Target, putative N-acetyltransferase YhdJ: MSEISVIELTEADEFRAAFPVMRQLRTHLDEGTYLELVNEAIEVNGYRMFGLIVDDYLLAVTGFIPMTNLYDGRSIWICDLVTDQQERSKGYGEILLQFVQEWASDNGYEKIALSSGLQRTQSHRFYVEHMDYERASFVFKKDL

Starting minibinder: PVTFTEEEIRLLLALFREMRRQAKRGKASRSANLEVRRSAFPGTSVEALIELLDRWDRFRAER

Folding the sequences together gives this model.
Amino acid sequence: MSEISVIELTEADEFRAAFPVMRQLRTHLDEGTYLELVNEAIEVNGYRMFGLIVDDYLLAVTGFIPMTNLYDGRSIWICDLVTDQQERSKGYGEILLQFVQEWASDNGYEKIALSSGLQRTQSHRFYVEHMDYERASFVFKKDL
Amino acid sequence: PVTFTEEEIRLLLALFREMRRQAKRGKASRSANLEVRRSAFPGTSVEALIELLDRWDRFRAER
Repeated sequence: MSEISVIELTEADEFRAAFPVMRQLRTHLDEGTYLELVNEAIEVNGYRMFGLIVDDYLLAVTGFIPMTNLYDGRSIWICDLVTDQQERSKGYGEILLQFVQEWASDNGYEKIALSSGLQRTQSHRFYVEHMDYERASFVFKKDL
Repeated sequence: PVTFTEEEIRLLLALFREMRRQAKRGKASRSANLEVRRSAFPGTSVEALIELLDRWDRFRAER
């Protein structure tokens, strides 16, 4: 019988253990850059990472930050939500997202938000049709 | 650390999906609707569903 848990990842070796899953979404990062960015996001933005463990295997990971701005007020931004490609359709991403949503509500946040690449139509269906998110705005980016 | 079996994860997912359906109908009370929801989970007692949600709530509250 499989044993499933959700844990917060807080140590360098735990962040490193999450990289094989995280890189499936963040394909442009090498491990060194990934670890530098995670540590900076934690220190500067209050980034928190949670993983779903099945029998000692980390199979899904999420990371989020608190985001206070004048448009959304006190909100939580989901920065990363990745389920191992061979373990999709088992609800692991839904469990992690549900955890973050409930944690945010308990801690006085009134909104949760994220962005998803324009080409990620399966993810768009997941958020809109299964998790009741609405399409709110466009994200515009420019390299400097 | 709080752990769950695969069956408990399936039950949690089913509970969360039902709660979202009820919220869309304007029925927001999570705890007040457990008795009504037990008919949707016929293989599981109301007490077991309550205990499962309590373990989930404790796990989340510890973060």

All structures and binding outcomes described here were computed predictions, not measurements.

## Leu13→His

Leu13, in the binder's first helix, packed against target Gly91, Glu94 and Ile95. The histidine variant was expected to bind far more weakly than the parent sequence and was discarded. It had no reliable bound pose, possibly because a rigid, polar ring fitted poorly so close to the target helix.

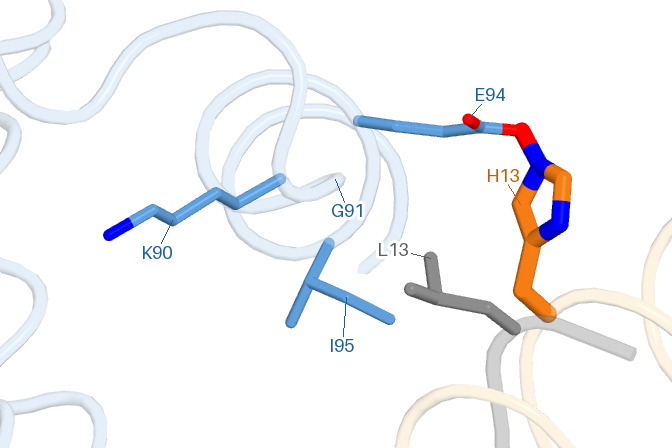
Leu13→His near target Gly91, Glu94 and Ile95, with the old side chain gray, the new one orange and target residues blue. Here and below, any dashes link polar atoms that lie close in one sampled model; the description keeps to bonds found in a majority of the models.

## Trp56→His

Trp56, in the binder's third helix, covered target Ile95, Gln98 and Phe99 and hydrogen-bonded to Glu102. Histidine gave a much worse predicted binder and was not kept. The binder's placement became uncertain, suggesting that the smaller ring could not replace tryptophan's broad nonpolar face.

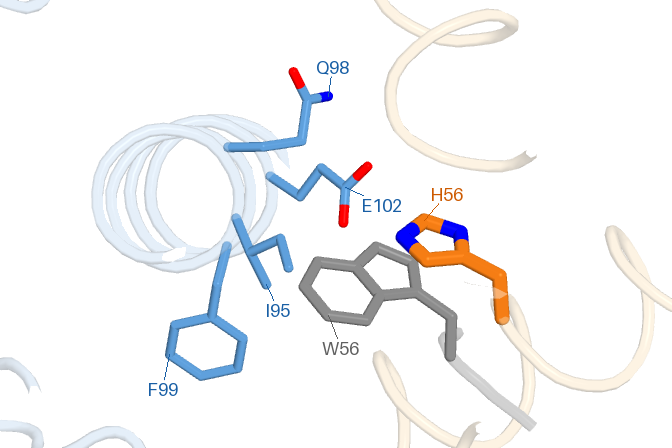
Trp56→His with target Ile95, Gln98, Phe99 and Glu102.

## Phe16→Ser

This variant altered binder Phe16, which lay in the first helix against target Ile95 and Gln98. It was modelled as much weaker than the parent sequence and was dropped. No dependable pose emerged, so the contacts could not show whether losing the ring or introducing serine was responsible.

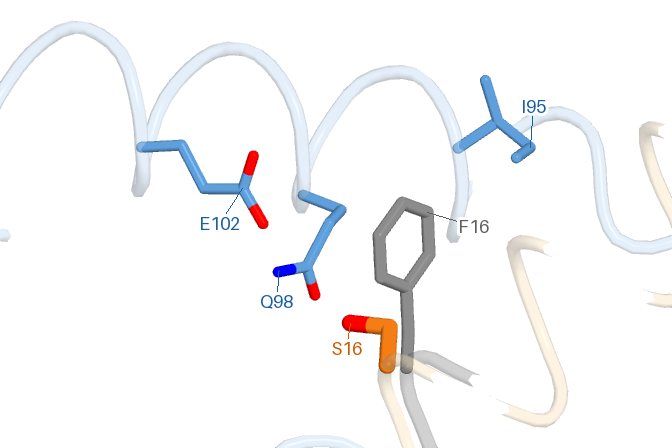
Phe16→Ser laid onto the parent sequence's pose, with target Ile95, Gln98 and Glu102.

## Arg30→Thr

Arg30, in the binder's second helix, only grazed target Glu102. With threonine, expected binding was on par with that of the parent sequence, which was retained. Thr30 made no stable target contact, and the arginine had probably contributed little.

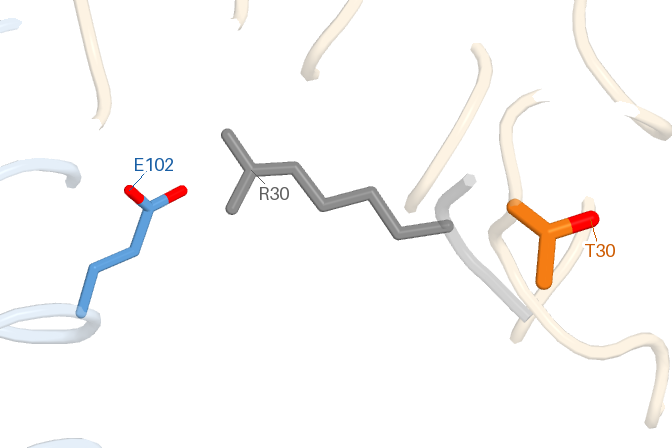
Arg30→Thr with target Glu102.

## Phe4→Ser

Phe4, in the binder's strand, formed a backbone-to-backbone hydrogen bond with target Ile4. Serine yielded a worse predicted binder and was rejected. The complex was poorly defined. Although a backbone bond needs no particular side chain, serine may have supported the strand conformation less well.

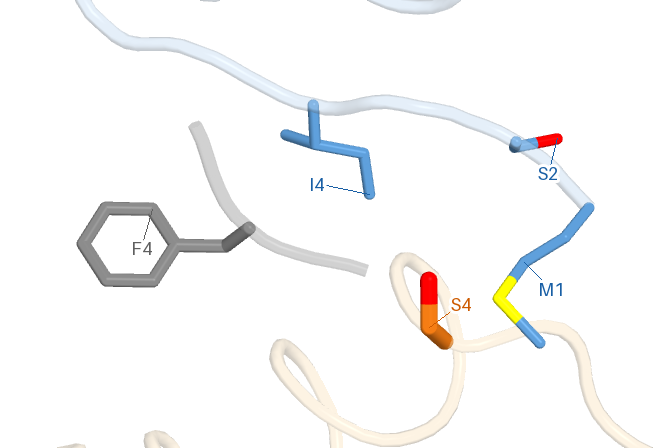
Phe4→Ser laid onto the parent sequence's pose, with target Met1, Ser2 and Ile4.

## Arg20→Phe

Arg20, in the binder's first helix, formed a salt bridge with target Glu94, hydrogen-bonded to Gln98 and the His130 backbone, and rested on Met131. The phenylalanine variant was computed to bind more weakly and was set aside. It could not be placed reliably, plausibly because phenylalanine offered neither the charge nor the hydrogen-bond donors suited to this polar patch.

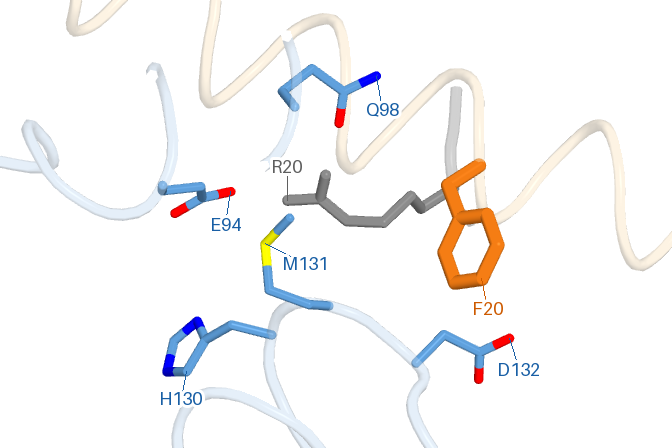
Arg20→Phe with target Glu94, Gln98, His130 and Met131.

## Arg63→Phe

The binder's last residue, Arg63, lay against target Phe50 and Phe99 and hydrogen-bonded to the Val6 backbone. With phenylalanine, binding was expected to be far stronger, and this variant became the parent sequence.

Phe63 packed against target Glu8, Phe50 and Phe99, while its backbone hydrogen-bonded to Arg48 and Trp103. Elsewhere, binder Thr3 lost its hydrogen bond to target Glu3, and binder Trp56 its packing on target Gln98. The ring probably suited this aromatic patch, although the new anchoring of the terminal backbone may have mattered as much.

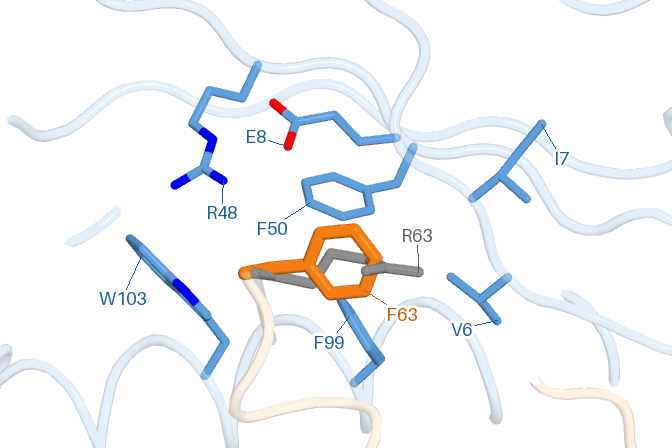
Arg63→Phe with target Val6, Glu8, Arg48, Phe50, Phe99 and Trp103.

## Arg60→Glu

Arg60, in the binder's third helix, lay along target Phe99, Glu102 and Trp103 and formed salt bridges with Glu102 and Asp106. Charge reversal gave a worse predicted binder and was not adopted. Glu60 kept the packing and gained a hydrogen bond to the target Trp103 backbone, but repulsion from the two acidic residues likely outweighed that addition.

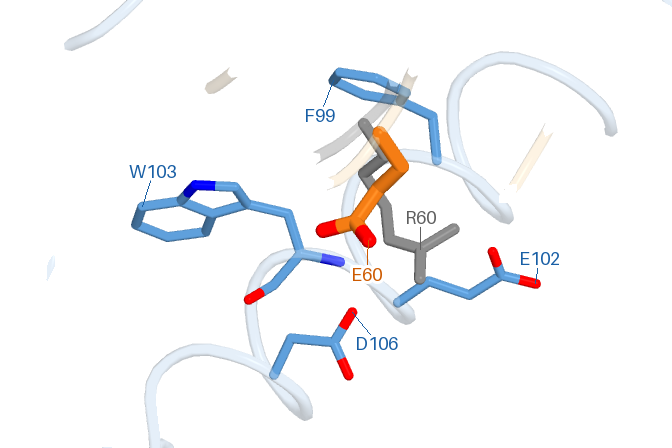
Arg60→Glu with target Phe99, Glu102, Trp103 and Asp106.

## Phe16→Gly

This mutation removed the binder ring that touched target Ile95 and Gln98. The variant was predicted to bind about as well as the parent sequence, which stayed in place.

Gly16 only brushed target Gln98, which gained a hydrogen bond to the backbone of binder Leu12 and lost one to binder Arg20. Binder Arg17 stopped packing on target Glu94, and binder Asp57 no longer sat near the like-charged target Glu102. These changes may have offset one another. They did not explain why serine, tested in the earlier parent sequence, had fared so much worse.

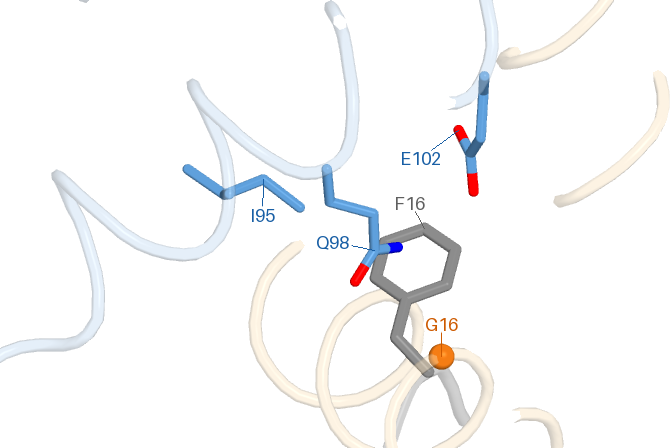
Phe16→Gly with target Ile95, Gln98 and Glu102.

## Leu13→Tyr

Tyrosine replaced the binder leucine seated on target Gly91, Glu94 and Ile95. Expected binding fell far below that of the parent sequence, and leucine was kept. As with histidine, no convincing pose was found, consistent with too little room for a ring.

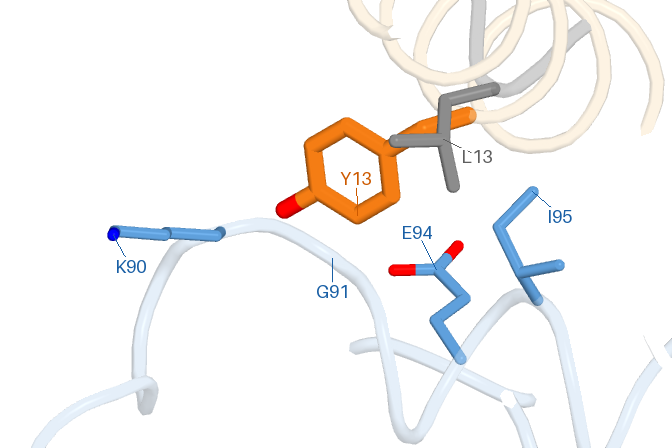
Leu13→Tyr with target Gly91, Glu94 and Ile95.

## Ile9→Phe

Ile9, in the binder's first helix, contacted target Ile4 and Ile95. Phenylalanine produced a better predicted binder and joined Phe63 in the parent sequence.

Phe9 kept both contacts and also reached target Leu52, Gly91 and Tyr92, apparently filling a hydrophobic pocket more completely. The binder's N-terminus engaged further as well: Pro1 met target Ile7, Val2 paired its backbone with target Val6, and Thr3 hydrogen-bonded to target Ser5.

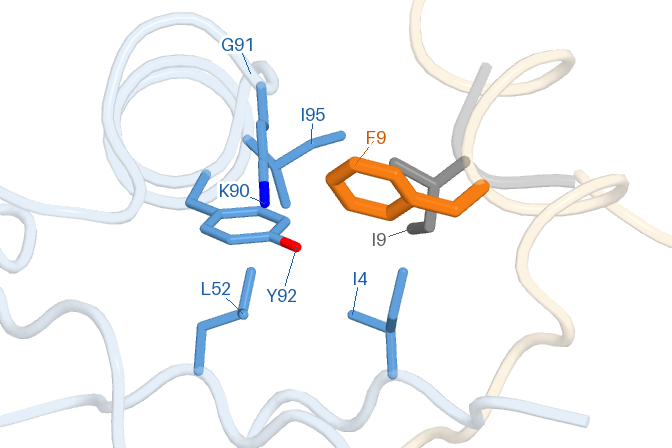
Ile9→Phe with target Ile4, Leu52, Gly91, Tyr92 and Ile95.

## Leu13→Phe

This variant placed a nonpolar ring where binder Leu13 met target Gly91, Glu94 and Ile95. It was modelled as by far the weaker binder and was discarded.

The pose shifted, putting Phe13 against target Ile95, Gln98, Phe99 and Glu102. New contacts included a salt bridge from binder Arg20 to target Glu102, but the N-terminal contacts gained with Phe9 disappeared. Since histidine, tyrosine and phenylalanine all fared badly, size and shape seemed a likelier cause than polarity.

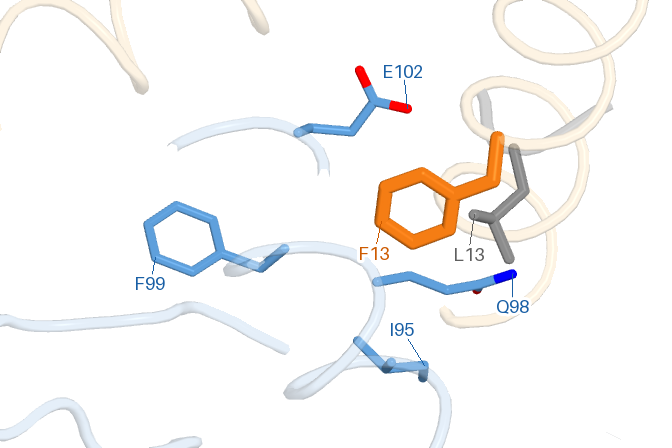
Leu13→Phe, with the old binder laid onto the new pose beside target Ile95, Gln98, Phe99 and Glu102.

## Arg60→Lys

Binder Arg60 paired with target Glu102 and Asp106 and also touched Phe99 and Trp103. For lysine, expected binding roughly matched that of the parent sequence, so arginine stayed. Lys60 lost the Trp103 contact but preserved both salt bridges. Together with the glutamate result, this suggested that positive charge mattered more than which side chain carried it.

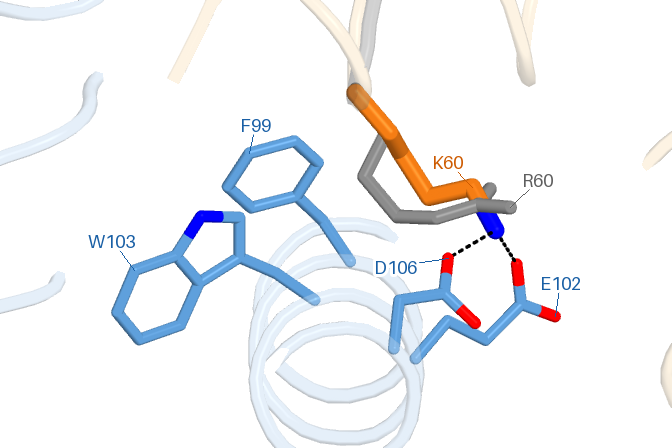
Arg60→Lys with target Phe99, Glu102, Trp103 and Asp106.

## Ser39→Glu

Ser39, in the binder's second helix, had no persistent contact with the target. Glutamate brought essentially no change in predicted binding and was not carried forward. Glu39 likewise found no partner, so its charge was probably too remote to matter.

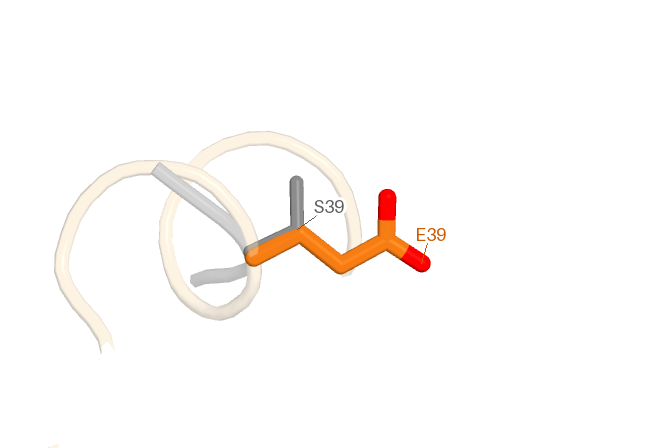
Ser39→Glu, with no target residue close enough to be drawn.

## Phe63→Arg

This variant restored arginine where binder Phe63 touched target Glu8, Phe50 and Phe99 and bonded through its backbone to Arg48 and Trp103. It was computed to be neither clearly stronger nor weaker, and Phe63 remained.

Arg63 kept the packing on target Phe50 and Phe99 and the bond to Arg48, and formed a salt bridge with Glu8. The starting arginine had lacked the last two interactions, which may explain why reversion did not undo the earlier large gain in a binder now carrying Phe9.

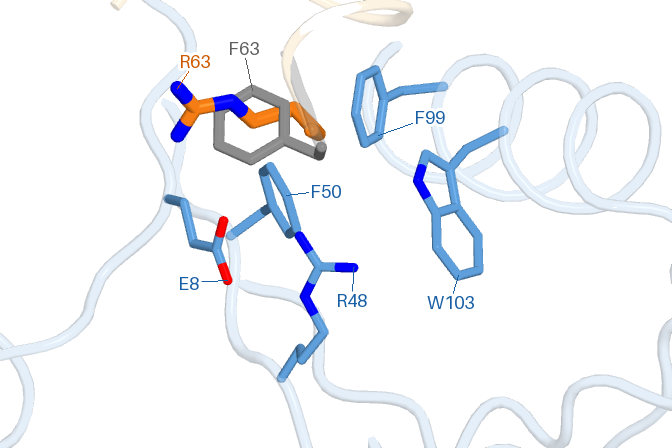
Phe63→Arg with target Glu8, Arg48, Phe50, Phe99 and Trp103.

## Val2→Ser

Val2, in the binder's strand, shared a backbone hydrogen bond with target Val6. The serine variant was expected to bind more weakly than the parent sequence and was rejected.

Ser2 only skimmed target Ile4 and Ser5. Binder Thr5 gained contact with target Met1, but binder Pro1 and Thr3 lost their contacts with target Ile7, Glu3 and Ser5. Beta-branched valine favors an extended backbone, so serine probably loosened the strand pairing.

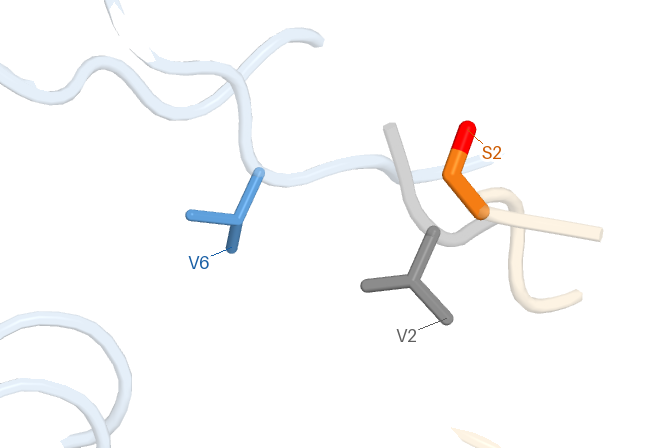
Val2→Ser with target Val6.

## Phe59→Ala

Phe59, in the binder's third helix, nestled against target Val6, Phe50 and Phe99. Truncation to alanine gave a worse predicted binder and was not kept. Ala59 made no lasting target contact, likely leaving this nonpolar patch underfilled. Binder Trp56 gained packing on target Glu102, but binder Phe9 and Leu12 lost theirs on target Leu52 and Ile95, respectively.

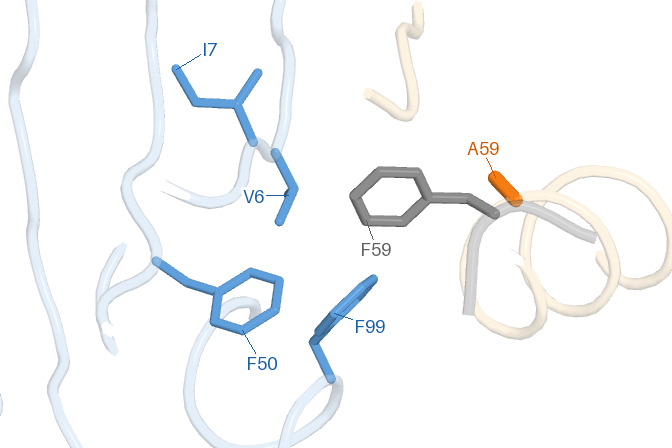
Phe59→Ala with target Val6, Phe50 and Phe99.

## Phe9→Leu

Leucine replaced the binder ring spanning target Ile4, Leu52, Gly91, Tyr92 and Ile95. The variant was modelled as the weaker binder, and Phe9 was retained. Leu9 no longer reached target Leu52 or Gly91, and the N-terminal contacts gained with Phe9 were lost. Like isoleucine, leucine appeared too small for the pocket.

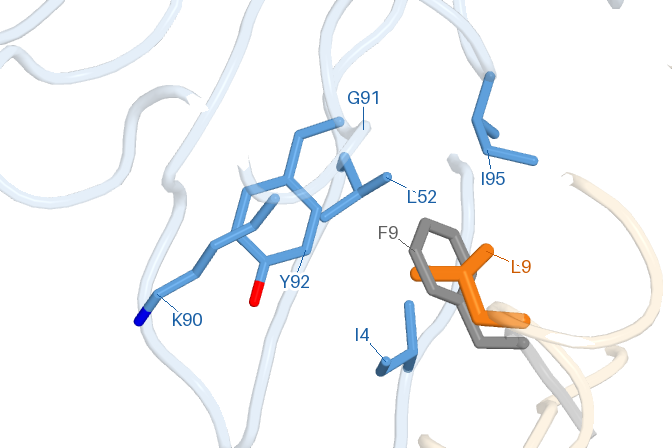
Phe9→Leu with target Ile4, Leu52, Gly91, Tyr92 and Ile95.

## Phe63→Ile

Binder Phe63 rested on target Glu8, Phe50 and Phe99, with backbone bonds to Arg48 and Trp103. With isoleucine, binding was expected to be weaker, leaving the parent sequence unchanged. Ile63 packed against target Phe50, Phe99 and Trp103 and kept the Arg48 bond, but lost the Glu8 contact and the hydrogen bond to Trp103. The short, branched side chain probably lacked the reach of phenylalanine or arginine.

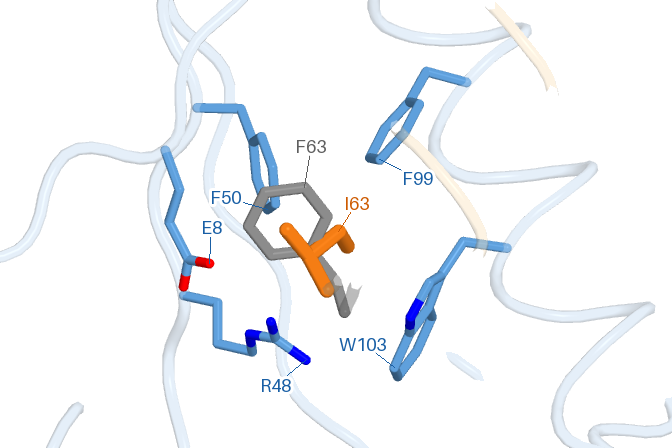
Phe63→Ile with target Glu8, Arg48, Phe50, Phe99 and Trp103.

## Final design and target preferences

The best design carried Ile9→Phe + Arg63→Phe. It was predicted to bind far more strongly than the starting minibinder, through a confidently modelled interface.

Final sequence: PVTFTEEEFRLLLALFREMRRQAKRGKASRSANLEVRRSAFPGTSVEALIELLDRWDRFRAEF

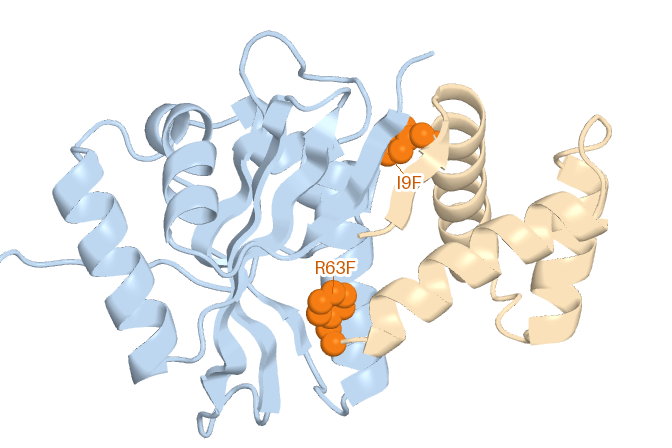
The final complex, with the target pale blue, the binder pale orange and the side chains from Ile9→Phe + Arg63→Phe as orange spheres.

The predictions favored a binder that covered the target's nonpolar surface around Ile95 and Phe99 with well-fitted side chains: phenylalanine at binder positions 9 and 59, leucine at 13 and tryptophan at 56. Position 63 did best with a side chain reaching target Glu8, Phe50 and Phe99, either phenylalanine or, alongside Phe9, arginine. Around this core, they favored binder Arg20 facing target Glu94, arginine or lysine at 60 facing target Glu102 and Asp106, and strand-forming residues at 2 and 4 to pair with the target's backbone.

They disfavored rings at binder position 13, smaller side chains at 9, 56 and 59, isoleucine at 63, phenylalanine at 20, negative charge at 60, and serine at 2, 4 or 16, although glycine was tolerated at 16. The mutations tested at positions 30 and 39, in the second helix, made little predicted difference.